A binder for this site on the YCII-related domain-containing protein from Mycobacteriaceae faces a mixed chemical problem. The largely helical surface intersperses nonpolar side chains with acidic and basic ones, so covering the former risks cutting the latter off from water.

Target sequence: MFLFRLIPPRADFAQTMTDIEQHTMHLHMTYWQELLAAGRVVVYGPVADPEGVWGLGVLRAADRAEALAIAEDDPSVRAGVNTFEVLEIMGGTTG

Starting minibinder: SVTQLKIELIDVATEMTKYVRLDVKDAKNKADMREVIREIFSVVKEGASKEKIKKIIKAYKKAMKGLDKKTKKEFKKLFKKAMKLIKKLLAAN

Computed backbone of the complex, before any changes:
């Protein structure tokens, strides 16, 4: 399993989105809903970090290359609105 | 408006991304088609120009070489939509 962290361009992104950013984030949400429906996601959602909201995803992928391909196809990443990081979850346990 | 045209372009480029993700199996074909999509997305951030359009068309021609007839037809539909929007963005400069 792989941790996906979606990194906003600024700390107050959730409160200050432009029209392009809002639309891009709608497409981002649709993409993750599709990933969930395809069985590729354990959990996803916004994290209420006091330093600014960011996006969490836990991906089912065969390897890091597949996890990166999934992350790079995110509309928010492709449009250059957000950056990301992908980290392997060592010994992950699901309920 | 320029904002609305960019939004529509993002929609088309995202649809292209989804098609390649779900319906294209060959790794080389995927890579070539993703390069076309990457160049299209760069118009949102960098703006439209004659140079950018030329680069996009070059990438598109490369991607089309490796595709079967059905995939060519489907990708071409989406590519034409993207190019209409990019040309409108160029005219709005």
């Amino acid at each position: 399993m792989f941790l996906f962290r979606l990194i906003p361009p600024r700390a107050d992104f959730a409160q200050t989105m432009t029209d392009i950013e809002q639309h891009t984030m709608h497409l981002h949400m649709t993409y993750w809903q599709e990933l969930l429906a395809a069985g590729r996601v354990v959990v996803y959602g916004p994290v209420a970090d006091p330093e600014g909201v960011w996006g969490l995803g836990v991906l089912r992928a065969a390897d890091r290359a597949e996890a990166l391909a999934i992350a790079e196809d995110d509309p928010s990443v492709r449009a250059g609105v957000n950056t990301f990081e992908v980290l392997e979850i060592m010994g992950g346990t699901t309920g | 408006s320029v904002t609305q045209l960019k939004i529509e372009l993002i929609d088309v480029a995202t649809e292209m991304t989804k098609y390649v993700r779900l319906d294209v199996k060959d790794a080389k074909n995927k890579a070539d088609m993703r390069e076309v999509i990457r160049e299209i997305f760069s118009v949102v951030k960098e703006g439209a120009s004659k140079e950018k359009i030329k680069k996009i068309i070059k990438a598109y021609k490369k991607a089309m070489k490796g595709l079967d007839k059905k995939t060519k037809k489907e990708f071409k539909k989406l590519f034409k939509k993207a190019m209409k929007l990019i040309k409108k963005l160029l005219a709005a400069n």

All structures here are computer models, and every effect on binding is predicted from them rather than measured.

Along the binder's first helix, Thr3, Lys6 and Ile7 gather around target Ile20, while Ile7 and Asp11 meet target His23. Binder Thr14 rests on target Leu27, Thr17 touches target Asp73 and Arg78, and Lys18 and Arg21 form salt bridges with target Glu34. From the second helix, Arg34 pairs with target Asp73, and Phe41 covers target Arg78 and Ala79. This design is the first running best, and all edits are to the binder.

## Variant 1

Changing lysine 18 to arginine and phenylalanine 79 to histidine gives a design predicted to bind more tightly. Arg18 keeps the salt bridge to target Glu34 and also lies against that residue, perhaps because its broad guanidinium group offers more surface than lysine's amine. Position 79, in the fourth helix, makes no lasting target contact, so Arg18 is the likelier cause, though it is not tested alone. Both edits are carried forward.

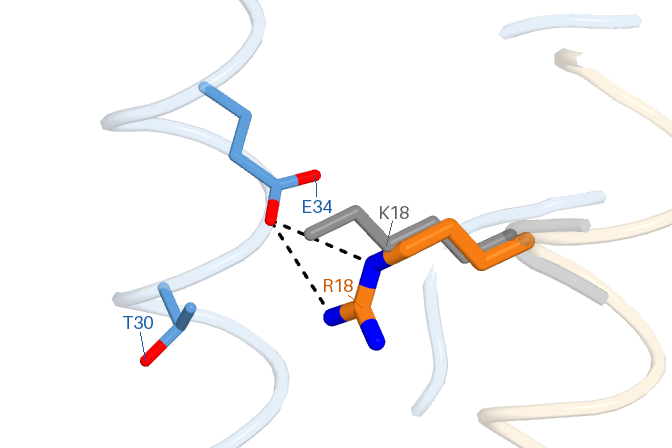
Lysine 18 to arginine beside target Thr30 and Glu34, with the old side chain gray, the new one orange and target residues blue. Each close-up shows one of several predicted models, with close polar atoms joined by dashes; the text goes by what most predictions agree on, which may be fewer bonds.

## Variant 2

With lysine 6 to leucine and alanine 48 to proline, the predicted effect is positive. Leu6 touches target Ile20 as lysine did, plausibly giving it a better nonpolar partner. Pro48 lies off the interface and may stiffen its loop. New contacts also appear on the second helix, where Ile37 meets target Arg78, and Val44 and Lys45 reach target Ala79. Both edits join the running best.

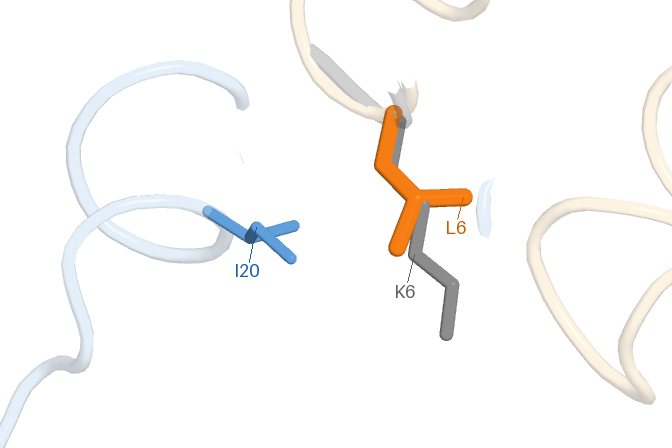
Lysine 6 to leucine beside target Ile20.

## Variant 3

Isoleucine 7 to methionine with arginine 21 to phenylalanine ranks far worse. Met7 touches target Ile20 and His23, whereas Ile7 in the running best touches only His23. However, Phe21 gives up arginine's salt bridge to target Glu34 and its contact with Tyr31, merely grazing Leu35, Arg40 and Asp73. Binder Thr14 also leaves target Leu27. The lost charge pair probably matters.

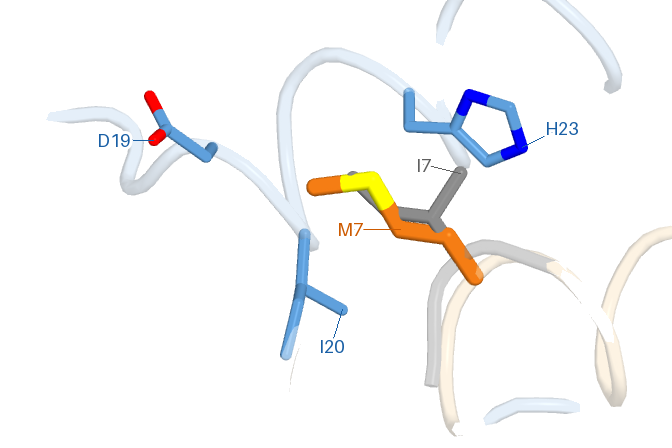
Isoleucine 7 to methionine near target Asp19, Ile20 and His23.

## Variant 4

Combining isoleucine 7 to phenylalanine, methionine 33 to alanine and lysine 77 to arginine is expected to give a much weaker binder. Phe7 spreads across target Asp19, Ile20 and His23, but binder Thr3, Thr14 and Arg18 lose their packing against target Ile20, Leu27 and Glu34, respectively. The bulky ring may displace the first helix. Positions 33 and 77 have no stable target contact, although Ala33 could loosen the binder's fold.

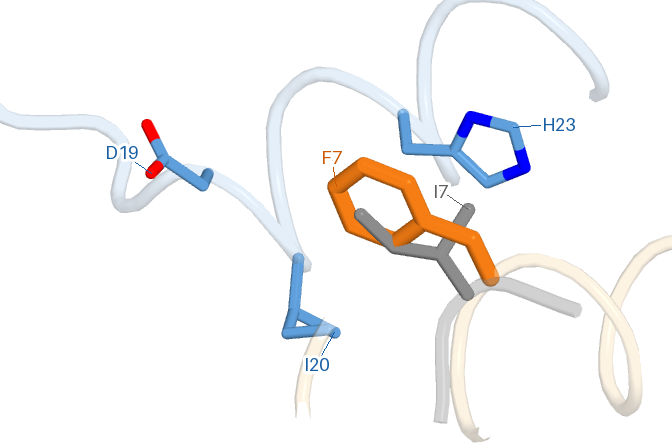
Isoleucine 7 to phenylalanine near target Asp19, Ile20 and His23.

## Variant 5

Arginine 34 to tyrosine with phenylalanine 41 to glutamate comes out behind in the prediction. Tyr34 touches target Asp73 and hydrogen-bonds to it in place of the salt bridge. Glu41 gains a salt bridge to target Arg78 but leaves Ala79. Although binder Lys45 adds a hydrogen bond to the target's Arg78 backbone, binder Thr14, Arg18 and Ile37 each lose packing. The new polar bonds may not repay that loss.

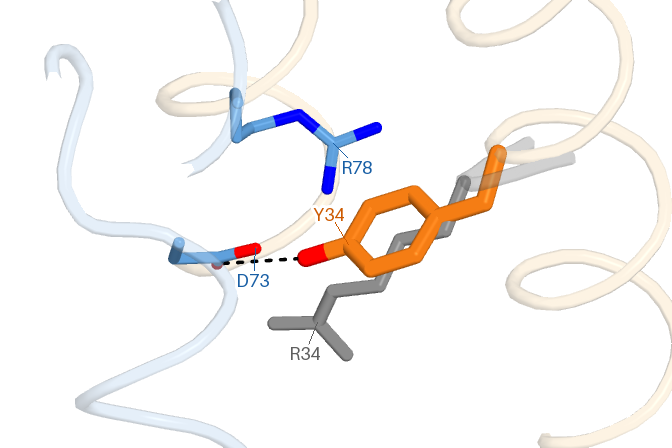
Arginine 34 to tyrosine with target Asp73 and Arg78.

## Variant 6

Aspartate 23 to threonine, lysine 70 to alanine and lysine 77 to arginine leave predicted binding essentially unchanged. Position 23 is in the first helix and the others are in the fourth. None engages the target consistently before or after, which fits the result. The edits are not kept.

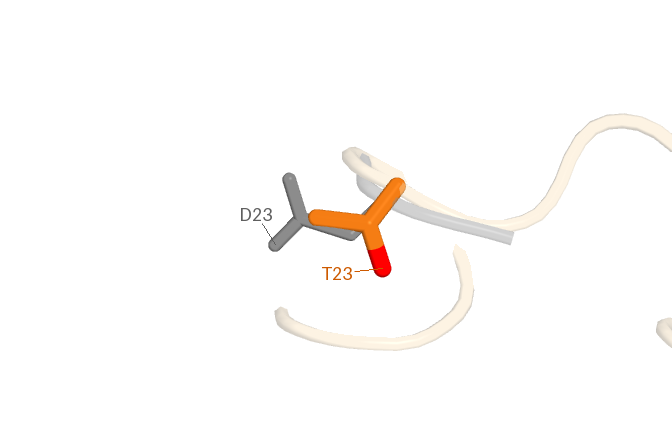
Aspartate 23 to threonine, with no target residue near enough to draw.

## Variant 7

For arginine 21 to isoleucine with arginine 38 to threonine, the predicted effect is strongly negative. On the second helix, Thr38 replaces a positive charge near target Arg78 with a hydrogen bond to it, which looks favorable. Ile21, however, abandons target Tyr31 and Glu34 and sits against Asp73, whose charge it cannot balance. That cost seems to outweigh any relief at position 38.

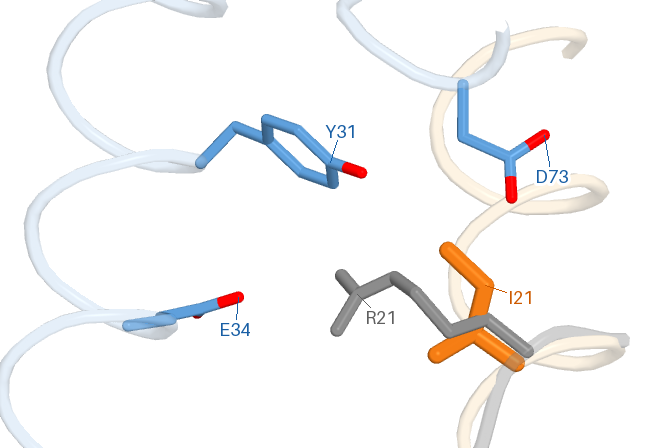
Arginine 21 to isoleucine among target Tyr31, Glu34 and Asp73.

## Variant 8

A design with arginine 21 to isoleucine, arginine 34 to histidine and phenylalanine 41 to histidine is predicted to bind much more weakly. It cannot be placed reliably on the target, so its contacts are unknown. The edits remove salt-bridge partners of target Glu34 and Asp73, along with the nonpolar ring over Arg78 and Ala79. Histidine, polar and mostly neutral, probably fills neither role well.

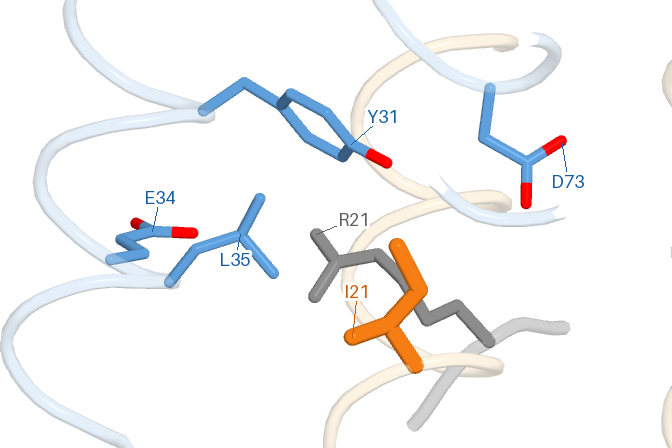
Arginine 21 to isoleucine with target Tyr31, Glu34, Leu35 and Asp73.

## Variant 9

Threonine 3 to isoleucine with arginine 34 to valine ranks far worse. No dependable binding geometry emerges. Isoleucine seems a reasonable neighbor for target Ile20, whereas valine cannot reproduce the salt bridge to target Asp73. Suspicion therefore falls on Val34, without clearing Ile3.

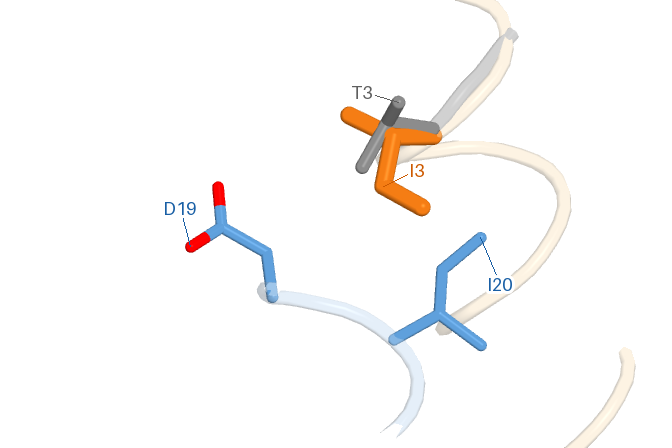
Threonine 3 to isoleucine near target Asp19 and Ile20, with the variant overlaid on the earlier design's pose.

## Variant 10

Together, leucine 6 to tyrosine, isoleucine 7 to threonine and arginine 21 to valine come out far behind in the prediction. Tyr6 only brushes target Ile20, where leucine sat closely, while Thr7 still meets target His23. Val21 trades target Tyr31 and Glu34 for contact with Asp73, and binder Ile37 loses target Arg78. Both nonpolar packing and charge pairing appear to suffer.

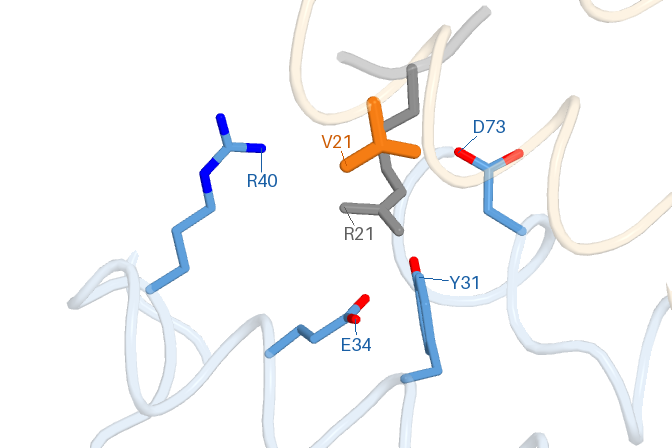
Arginine 21 to valine among target Tyr31, Glu34, Arg40 and Asp73.

## Variant 11

A much weaker binder is expected from aspartate 11 to alanine with arginine 21 to valine. Its placement is too uncertain to assign contacts. Chemically, alanine's side chain cannot keep the hydrogen bond to target His23, nor valine's the salt bridge to target Glu34, so the first helix may lose two anchors.

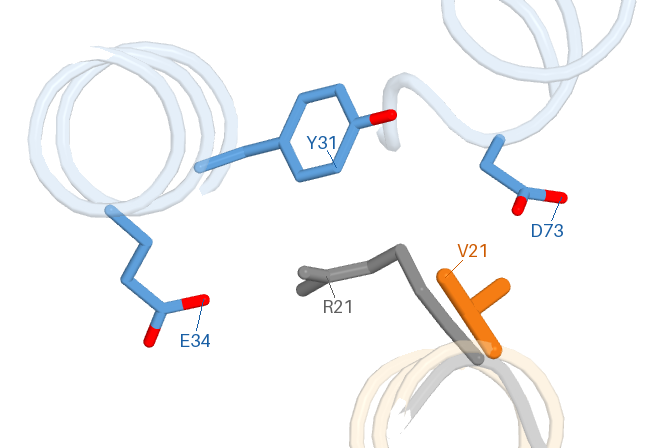
Arginine 21 to valine near target Tyr31, Glu34 and Asp73, superimposed on the earlier design's pose.

## Variant 12

Aspartate 11 to serine, arginine 21 to glutamate and isoleucine 37 to valine have a large negative predicted effect. The modelled arrangement is unreliable, leaving only chemical inference. Glu21 would bring a negative charge toward target Glu34, while the smaller Ser11 and Val37 might fall short of target His23 and Arg78.

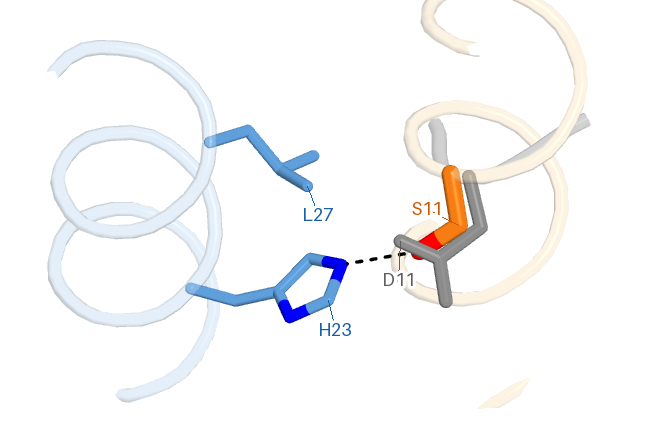
Aspartate 11 to serine with target His23 and Leu27.

## Variant 13

With aspartate 11 to asparagine, arginine 21 to methionine and phenylalanine 41 to isoleucine, the design ranks far worse. Again, its contacts cannot be trusted. Asparagine and methionine roughly preserve shape but remove the charges facing target His23 and Glu34, hinting that shape is insufficient. Losing the ring over target Arg78 and Ala79 could also be responsible.

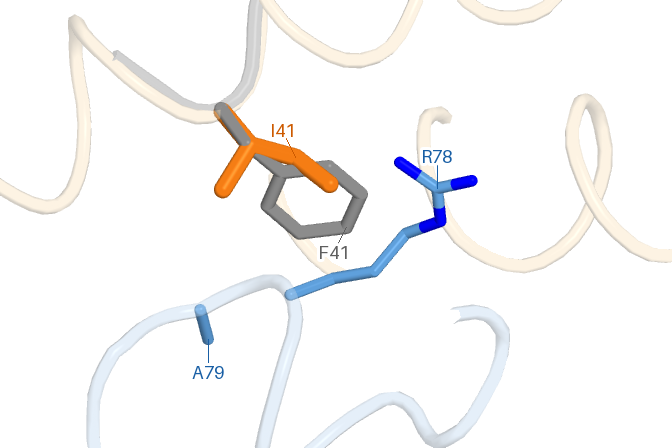
Phenylalanine 41 to isoleucine beside target Arg78 and Ala79, overlaid on the earlier design's pose.

## Variant 14

Alanine 13 to glycine, glutamate 51 to lysine and lysine 70 to alanine come out ahead of the running best, still variant 2, in the prediction. These positions, in the first, third and fourth helices, make no persistent target contact before or after. Binder Thr17 gains a hydrogen bond to target Arg78, which may help, but the contacts do not explain how the edits bring this about. All three are carried forward.

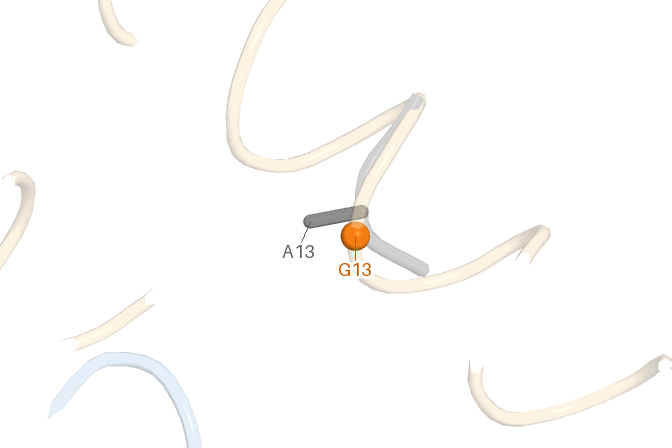
Alanine 13 to glycine, with no target residue close enough to show.

## Variant 15

Changing isoleucine 7 to threonine, phenylalanine 41 to glutamate and lysine 45 to glutamate yields a design predicted to bind much more weakly. It has no well-defined position on the target. In the running best, Ile7 covers target Ile20 and His23, while Phe41 and Lys45 span target Arg78, Ala79 and Gly80. Threonine and two carboxylates probably offer these patches too little nonpolar surface.

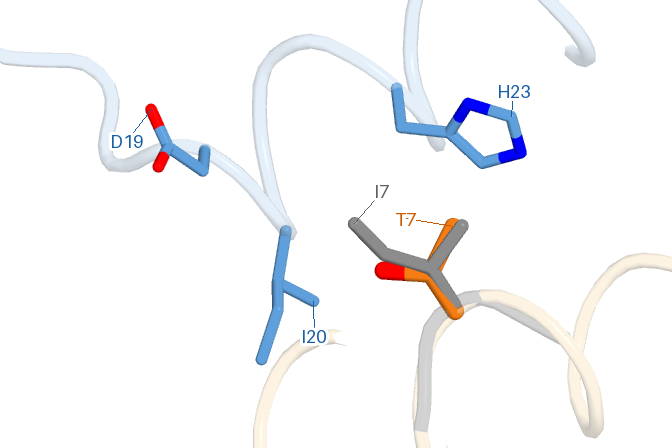
Isoleucine 7 to threonine near target Asp19, Ile20 and His23, superimposed on the earlier design's pose.

## Variant 16

Leucine 6 to methionine with phenylalanine 41 to isoleucine ranks far worse. Met6 still meets target Ile20, and Ile41 still meets target Arg78 and Ala79. Elsewhere, binder Ile7, Thr14 and Val44 lose target Ile20, Pro75 and Ala79, respectively. The altered shapes may shift how both helices sit, even though the side chains remain nonpolar.

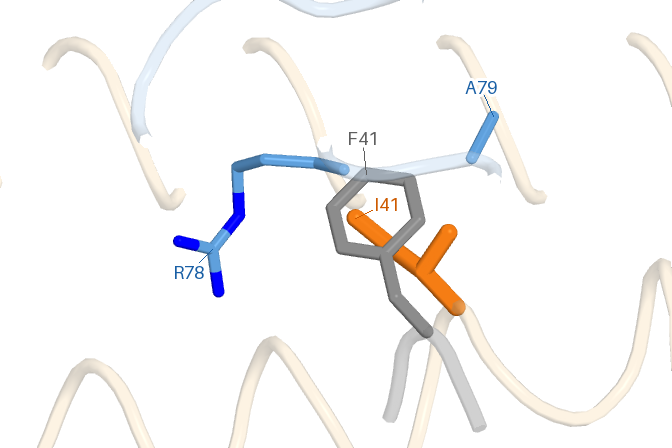
Phenylalanine 41 to isoleucine beside target Arg78 and Ala79.

## What the predictions favor

The best design overall is variant 14, which has a confidently modelled interface and is predicted to bind far more tightly than the start. It carries Arg18 and His79 from variant 1, Leu6 and Pro48 from variant 2, and its own Gly13, Lys51 and Ala70.

Final sequence: SVTQLLIELIDVGTEMTRYVRLDVKDAKNKADMREVIREIFSVVKEGPSKKKIKKIIKAYKKAMKGLDKATKKEFKKLHKKAMKLIKKLLAAN

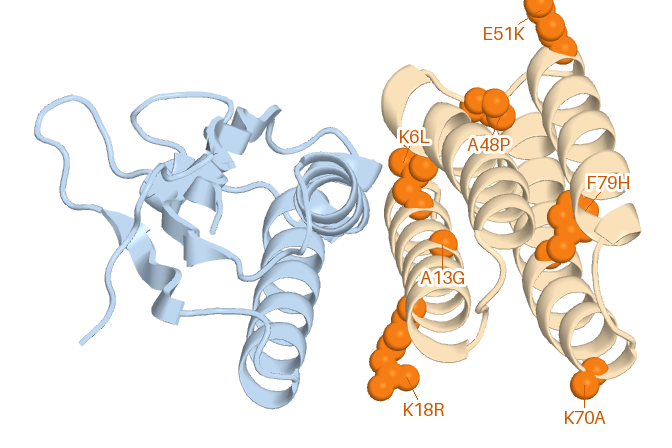
The final complex, with the target pale blue, the binder pale orange and side chains that differ from the start as orange spheres.

Because every variant combines edits, preferences at single positions are inferences. On the binder's first helix, the predictions favor aliphatic Leu6 and Ile7 alongside Thr3 at target Ile20, and a hydrogen-bonding Asp11 at target His23. Compact Thr14 fits against target Leu27 and Pro75, and Thr17 hydrogen-bonds to target Arg78. Long, positive Arg18 and Arg21 pair with target Glu34, with Arg21 also resting on target Tyr31.

On the second helix, they favor positive Arg34 opposite target Asp73 and aromatic Phe41 over target Arg78 and Ala79, flanked by packing from Ile37, Val44 and Lys45.

Every variant that replaces binder Ile7, Asp11, Arg21, Arg34 or Phe41 ranks worse, with Arg21 the most widely tested. The predictions thus argue against giving up the salt bridges to target Glu34 and Asp73, reshaping the side chains at binder positions 7 and 41, or adding a local contact at the expense of packing elsewhere.